The target is NAD(P)H-hydrate epimerase from Alkalibacterium.

Target sequence: MIDGLSSQTIKAIDTFTIDTIGIPSMVLMERAALAVVEKILADETDELKSYGIVCGTGNNGADGLAIGRLLVQTGKTVTLYVVGDTQRASKEFKQQLKIVKNLNLDIKTFDTVATEFEGDVVIDALFGIGLDRNVEGSYRLAITSINASKGKIIALDVPSGLSANTGQVLGIAVEAEETYTIGFMKKGFGHKGAKSYTGTVTVLDIGYPAPHFFEDIIKKEQTNGESL

Starting binder sequence: MEFEKGGLRVRVEATRRGERVKVVARAVDEEGNKYLVAFFIPLEYLDDLERAVKRQEPQALSEFEREVVVEIIRLVMAHAEEIRAQ

The two are predicted to dock like this:
């Protein structure tokens, strides 16, 4: 039995849920953001009133934007930091960006100069399971700045820079105190050194269909990943 | 905490976070260029320089930054009792 799923299997389950079952991607994203905010509020002390959310331009960043919107609605102070080229952003990121702009949330573009991200909590929403090469450039600076931040570091889905498949650091990685991982445990989190980057891992249910609907996808993972 | 090495003036902050120490170092060279290094050291490594330095190698630090990182870790270890008491 494997302790977690590969990024390939998780993507296949996600694609199956959207394309075959028919739950729209933005619905899954809203459920993910609600689950994260519910976890945050359940763990909350009165001292945690401000949040910095560091968003890449893929779907992990889009989740970050949605989380920020929902946190503002609960009365938290939120600053959204966007890292990367918004013109090359995912469809979901662009839609979430439009939403937060229409609601006049505090949005800042990350400069290439090292900075501290503000907040009692800093949420890493740079990369999820899609990272497959070493982190370089402005993203490396963003990860350094997250690690340097004074607030509590929470990684969304996967600590940015950590491989979801192997648990190895890809150039540089966020060293989170907690990781709120979406839907499924990641195969890489079973790697001996991964806990130093993930901190405490919480698996959040976001409403994927019952497992019997995607048993064949998981069987392919076990057959392909059956190991030594 | 502060030190100077290789033309850099370095300010180090070390904060206990559970069973780890968060280390943030900011440096400025003579030309005004700024540098930032941030990492965690497990509390159990605060008496073992080799182990603490080796933990940082996966982040592929440059030779110049390595010398500075080693000195940062030495400084943190010099204050281990204060950090453990936080």
């Amino acid at each position: 039995m494997i302790d977690g799923l590969s990024s390939q299997t998780i993507k296949a389950i996600d694609t199956f849920t959207i394309d075959t079952i028919g739950i729209p991607s933005m619905v899954l994203m809203e459920r993910a953001a609600l689950a994260v905010v519910e976890k945050i509020l359940a763990d909350e002390t009165d001292e945690l009133k401000s949040y910095g959310i560091v968003c890449g331009t893929g779907n992990n960043g889009a989740d970050g934007l949605a989380i920020g919107r929902l946190l503002v609605q609960t009365g938290k102070t939120v600053t959204l930091y966007v890292v990367g080229d918004t013109q090359r952003a995912s469809k979901e990121f662009k839609q979430q960006l439009k939403i937060v702009k229409n609601l006049n949330l505090d949005i800042k573009t990350f400069d290439t100069v090292a900075t501290e991200f503000e907040g009692d909590v800093v949420i890493d929403a740079l990369f999820g399971i899609g990272l497959d090469r070493n982190v370089e450039g402005s993203y490396r600076l963003a990860i350094t700045s997250i690690n340097a931040s004074k607030g509590k570091i929470i990684a969304l889905d996967v600590p940015s820079g950590l491989s979801a498949n192997t648990g190895q650091v890809l150039g540089i990685a966020v060293e989170a105190e907690e990781t709120y991982t979406i839907g499924f445990m990641k195969k890489g989190f079973g790697h001996k050194g991964a806990k130093s980057y993930t901190g405490t891992v919480t698996v959040l249910d976001i409403g994927y269909p019952a497992p019997h609907f995607f048993e064949d996808i998981i069987k392919k993972e076990q057959t392909n990943g059956e190991s030594l | 905490m502060e030190f100077e090495k290789g033309g850099l003036r370095v300010r180090v902050e070390a904060t206990r976070r559970g069973e780890r120490v968060k280390v943030v170092a900011r440096a400025v060279d003579e030309e005004g260029n700024k540098y930032l290094v941030a990492f965690f050291i497990p509390l159990e490594y605060l008496d073992d320089l080799e182990r603490a330095v080796k933990r940082q190698e996966p982040q592929a630090l440059s030779e110049f930054e390595r010398e500075v990182v080693v000195e940062i870790i030495r400084l943190v270890m010099a204050h281990a009792e204060e950090i453990r008491a936080q």

All structures and outcomes here are computed predictions, and none has been confirmed by experiment.

## Variant 1

What happens when the binder changes from R to M at position 17, on its second strand?

Result: The modelled interaction gets weaker, so the starting design stays. R17 forms a salt bridge with target E177 and a hydrogen bond to the backbone of target K150. Methionine only grazes both residues, and the loss of these polar links probably explains the decline.

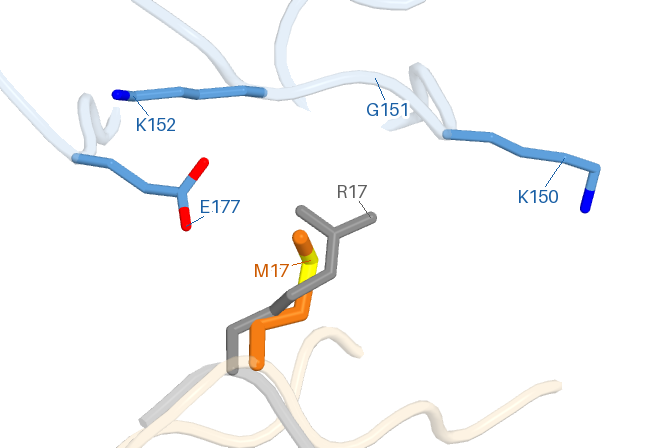
R to M at position 17, with the old side chain gray, the new one orange and target K150, G151, K152 and E177 blue. Only one of the repeated predictions is pictured each time, with dashes for its possible hydrogen bonds; the text goes by what most predictions agree on, which may be fewer bonds.

## Variant 2

What does V to Y at position 37, on the binder's fourth strand, do?

Result: The modelled interaction gets much stronger, making this the best design so far. V37 has no stable target contact, and tyrosine only brushes target T144. Elsewhere, binder F40 gains a backbone hydrogen bond to target E175, while binder R55 gains a hydrogen bond to target S196 and rests against target Y197. The benefit may therefore be indirect, arising from how the binder settles against the target.

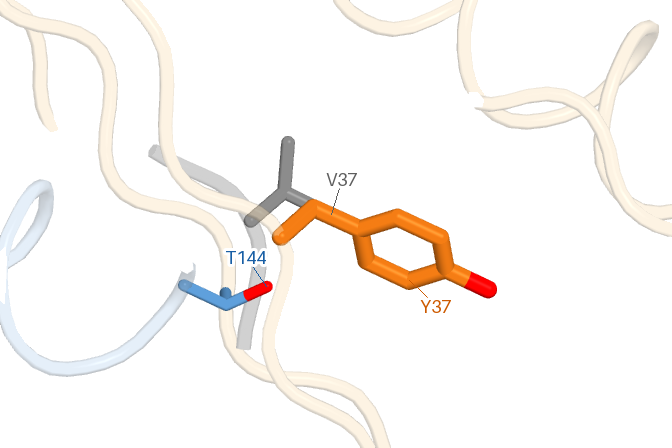
V to Y at position 37, with target T144.

## Variant 3

How does the binder fare with L to Q at position 36, on the fourth strand, plus L to Y at position 61, in a loop?

Result: The pair weakens the modelled interaction and is dropped. L36 lies against target T144 and A148, whereas the more polar glutamine keeps only T144. Either residue at position 61 just skims target R140. Binder R26 also loses its salt bridge with target E116, and binder Q59 its backbone hydrogen bond with target G171. Poorer nonpolar packing is a plausible cause, but neither substitution is tested alone.

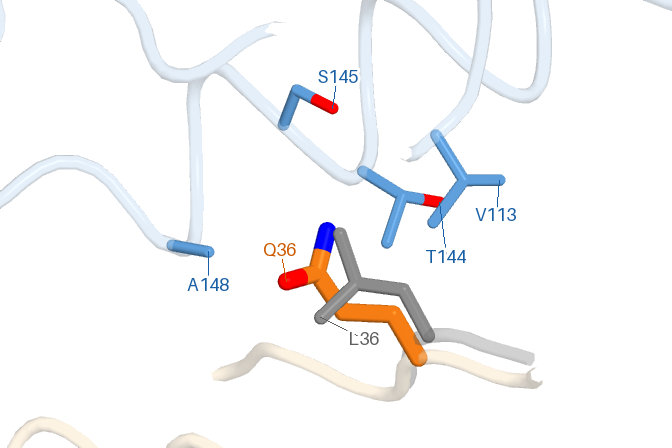
L to Q at position 36, with target V113, T144, S145 and A148.

## Variant 4

What follows from K to N at position 22, on the binder's third strand?

Result: The modelled interaction gets stronger, and N22 is carried forward with Y37. Lysine hydrogen-bonds to the backbone of target S149, while the shorter, neutral asparagine bonds to that of N147. Binder R17 also switches from the backbone of target K150 to those of S149 and G151. The amide may suit this spot while leaving S149 free for the arginine.

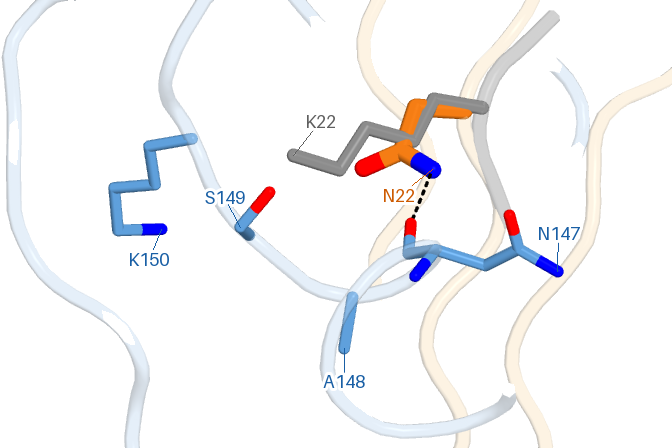
K to N at position 22, with target N147, A148, S149 and K150.

## Variant 5

What about K to P at position 34, on the binder's fourth strand, together with M to L at position 77, in its second helix?

Result: Together they strengthen the modelled interaction, and both are kept. K34 has no consistent partner, but proline sets its nonpolar ring against target V113. Position 77 makes no lasting contact before or after, and binder Q59 loses a backbone hydrogen bond to target R140. The new hydrophobic contact could explain the gain, though the two effects cannot be separated.

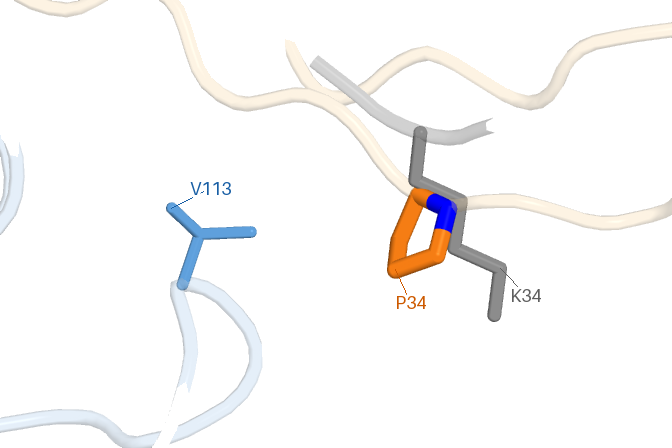
K to P at position 34, with target V113.

## Variant 6

What is the effect of N to Q at position 22 of the binder?

Result: The modelled interaction is about the same, so N22 stays. The longer glutamine keeps the hydrogen bond to the backbone of target N147 and adds one to that of S149. Either amide seems adequate here, and the extra bond brings no clear advantage.

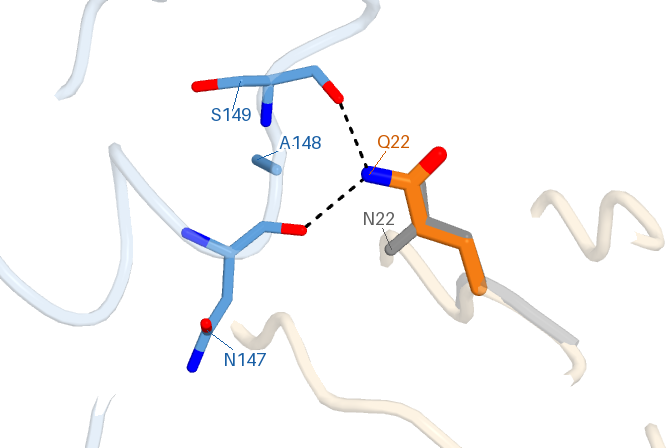
N to Q at position 22, with target N147, A148 and S149.

## Variant 7

How does R to H at position 20, on the binder's third strand, turn out?

Result: The modelled interaction gets much weaker, and R20 is retained. Arginine donates hydrogen bonds to the backbones of target E175 and S196, whereas histidine makes only a glancing contact with S196. Its ring is probably too short to bridge these two parts of the target.

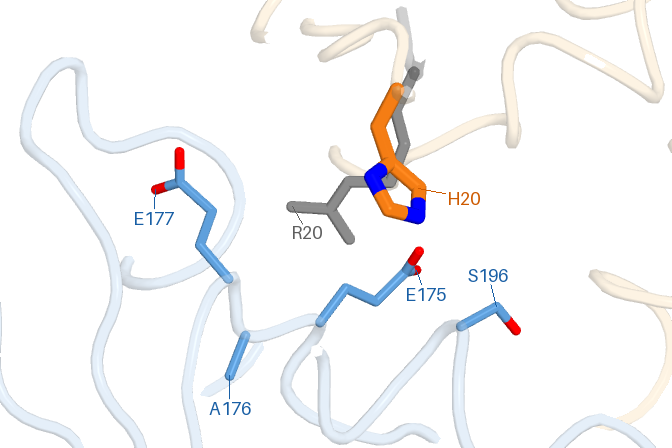
R to H at position 20, with target E175, A176, E177 and S196.

## Variant 8

What does Q to N at position 59, in a binder loop, do?

Result: There is little change in the modelled interaction, and Q59 stays. Glutamine rests against target I172, and its backbone hydrogen-bonds to that of target G171. Asparagine only brushes these two residues and target V169. The contacts alone do not explain why this costs so little.

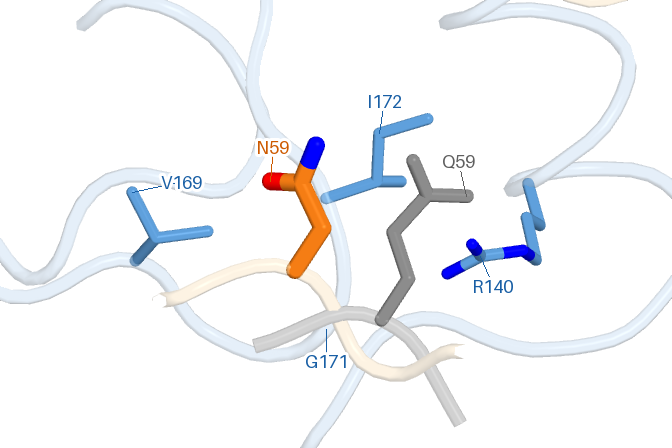
Q to N at position 59, with target R140, V169, G171 and I172.

## Variant 9

What happens with P to T at position 58, in the same loop?

Result: The modelled interaction holds roughly steady, so P58 remains. Proline sits against target V169 and G171. Threonine gives up V169 but keeps G171 and hydrogen-bonds to its backbone. Further hydrogen bonds link binder R55, Q56 and Q59 to target Y197, E175 and R140, respectively. These may add little because polar groups must give up bonds to water to form them.

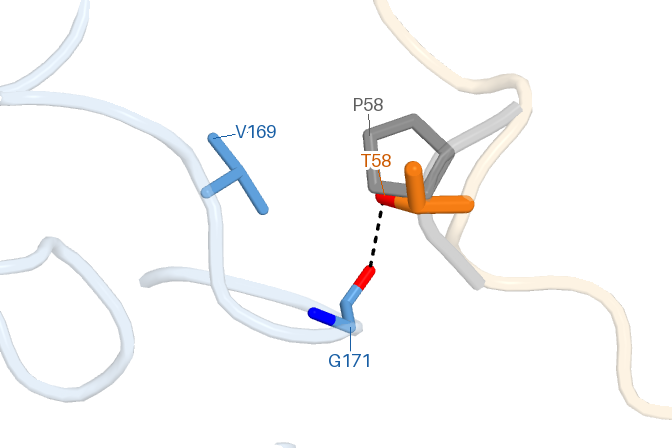
P to T at position 58, with target V169 and G171.

## Variant 10

What comes of R to Y at position 26 combined with F to A at position 39, on the binder's third and fourth strands?

Result: The modelled interaction becomes much weaker, and neither substitution is kept. In the best design so far, R26 pairs with the negatively charged target E116, and F39 lightly touches target N147 and E175. The variant cannot be placed reliably, so its contacts are unknown. Removing the charge, or a large ring that may support the binder's fold, could contribute.

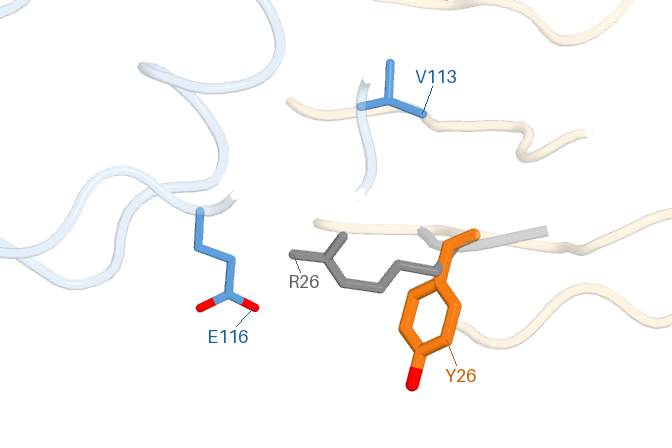
R to Y at position 26, overlaid on the earlier design's pose, with target V113 and E116.

## Variant 11

How does the binder respond to R to T at position 17?

Result: A much weaker modelled interaction leaves R17 in place. Arginine hydrogen-bonds to the backbones of target S149 and G151, while the threonine variant has no dependable predicted position on the target. Taken with the methionine variant, this suggests a need for both length and hydrogen-bond donors.

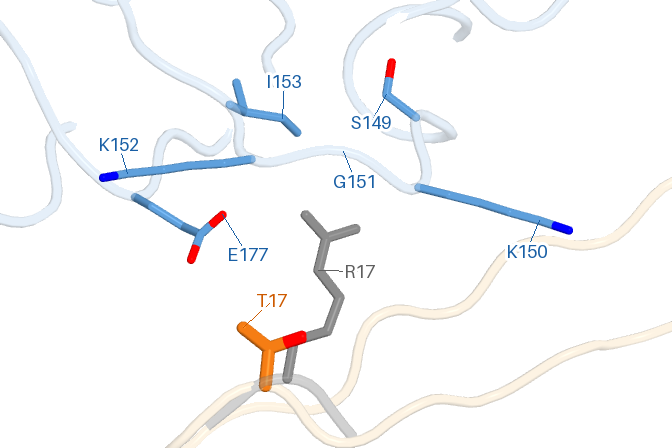
R to T at position 17, with target S149, K150, G151, K152, I153 and E177.

## Variant 12

What do A to I at position 38 and F to M at position 40, both on the binder's fourth strand, do together?

Result: They make the modelled interaction far weaker and are discarded. A38 nestles against target T144, N147 and A148. F40 lies against target I153 and E175, with a backbone hydrogen bond to the latter. The variant's placement is too uncertain to assign contacts. Isoleucine may crowd the target helix, or methionine may replace the flat ring poorly, but neither effect is isolated.

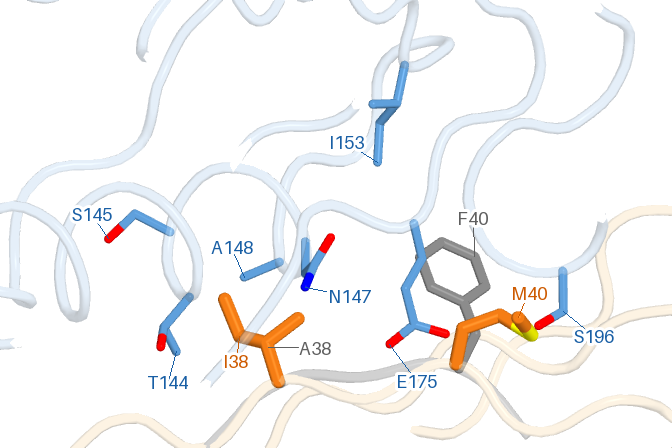
A to I at position 38 and F to M at position 40, overlaid on the earlier design's pose, with target residues including T144, N147, A148, I153 and E175.

## Variant 13

What is the effect of R to M at position 20 of the binder?

Result: The modelled interaction gets weaker, so R20 stays. Methionine makes faint contact with target E175 and S196 but cannot donate arginine's hydrogen bonds to their backbones. Binder R17 gains packing against target K150, while binder Q59 loses it against target I172. As with histidine, the missing bonds are the likely cause.

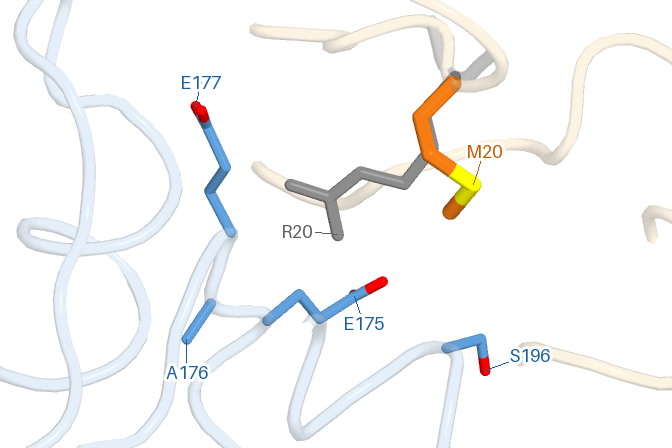
R to M at position 20, with target E175, A176, E177 and S196.

## Variant 14

What follows from R to M at position 26 of the binder?

Result: This substitution weakens the modelled interaction and is not kept. The salt bridge with target E116 disappears, and methionine finds no stable partner. Binder L36 also loses its packing against target S145 and A148, as does binder Q59 against target I172, though binder R55 gains packing against target Y197. The charge pair may help seat the neighbouring strand.

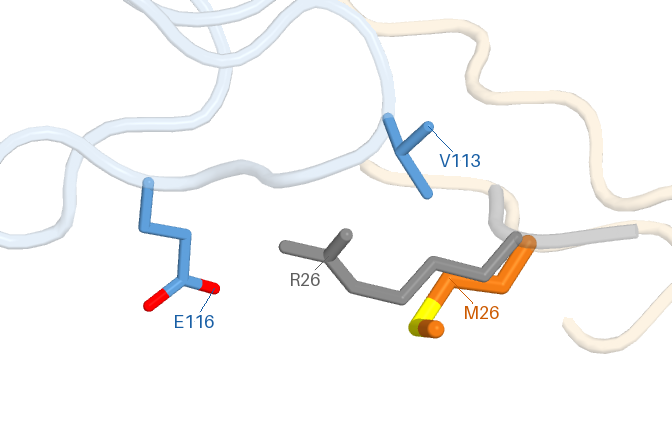
R to M at position 26, with target V113 and E116.

## Variant 15

What happens with Y to H at position 35, on the binder's fourth strand?

Result: The modelled interaction is essentially unchanged, and Y35 stays. Neither ring makes a lasting contact with the target, which probably explains the tolerance.

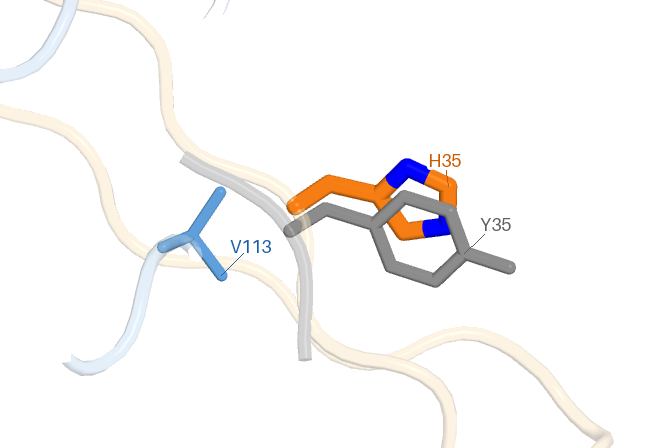
Y to H at position 35, with target V113.

## What the target wants

The best design overall is variant 5, carrying N22, P34, Y37 and L77. Its modelled interaction is much stronger than the starting design's, and its interface is predicted with confidence.

Final binder sequence: MEFEKGGLRVRVEATRRGERVNVVARAVDEEGNPYLYAFFIPLEYLDDLERAVKRQEPQALSEFEREVVVEIIRLVLAHAEEIRAQ

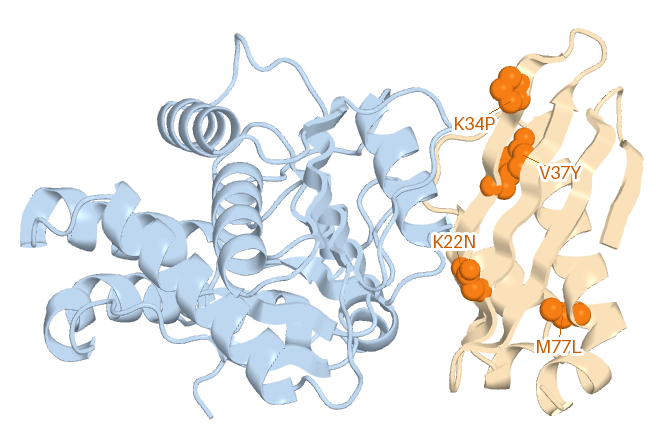
The final complex, with the target pale blue, the binder pale orange and side chains that differ from the start as orange spheres.

The predictions favor arginine at three binder positions: R17 for the backbones of target S149 and G151, R20 for those of target E175 and S196, and R26 for the charge of target E116. At position 22, they favor an amide that reaches the backbone of target N147.

On the fourth strand, the favored design sets nonpolar P34, L36 and small A38 against target V113 and the helical stretch from T144 to A148, with aromatic F40 against target I153 and E175. The evidence for these choices comes from contacts and paired substitutions only. Tyrosine is strongly preferred to valine at position 37, perhaps because it helps binder F40 and R55 engage the target around E175 and S196.

Binder positions 35, 58 and 59 tolerate the substitutions tried. The predictions argue against replacing the arginines at 17, 20 and 26 and, less certainly, against a polar residue at 36, extra bulk at 38 or loss of the rings at 39 and 40.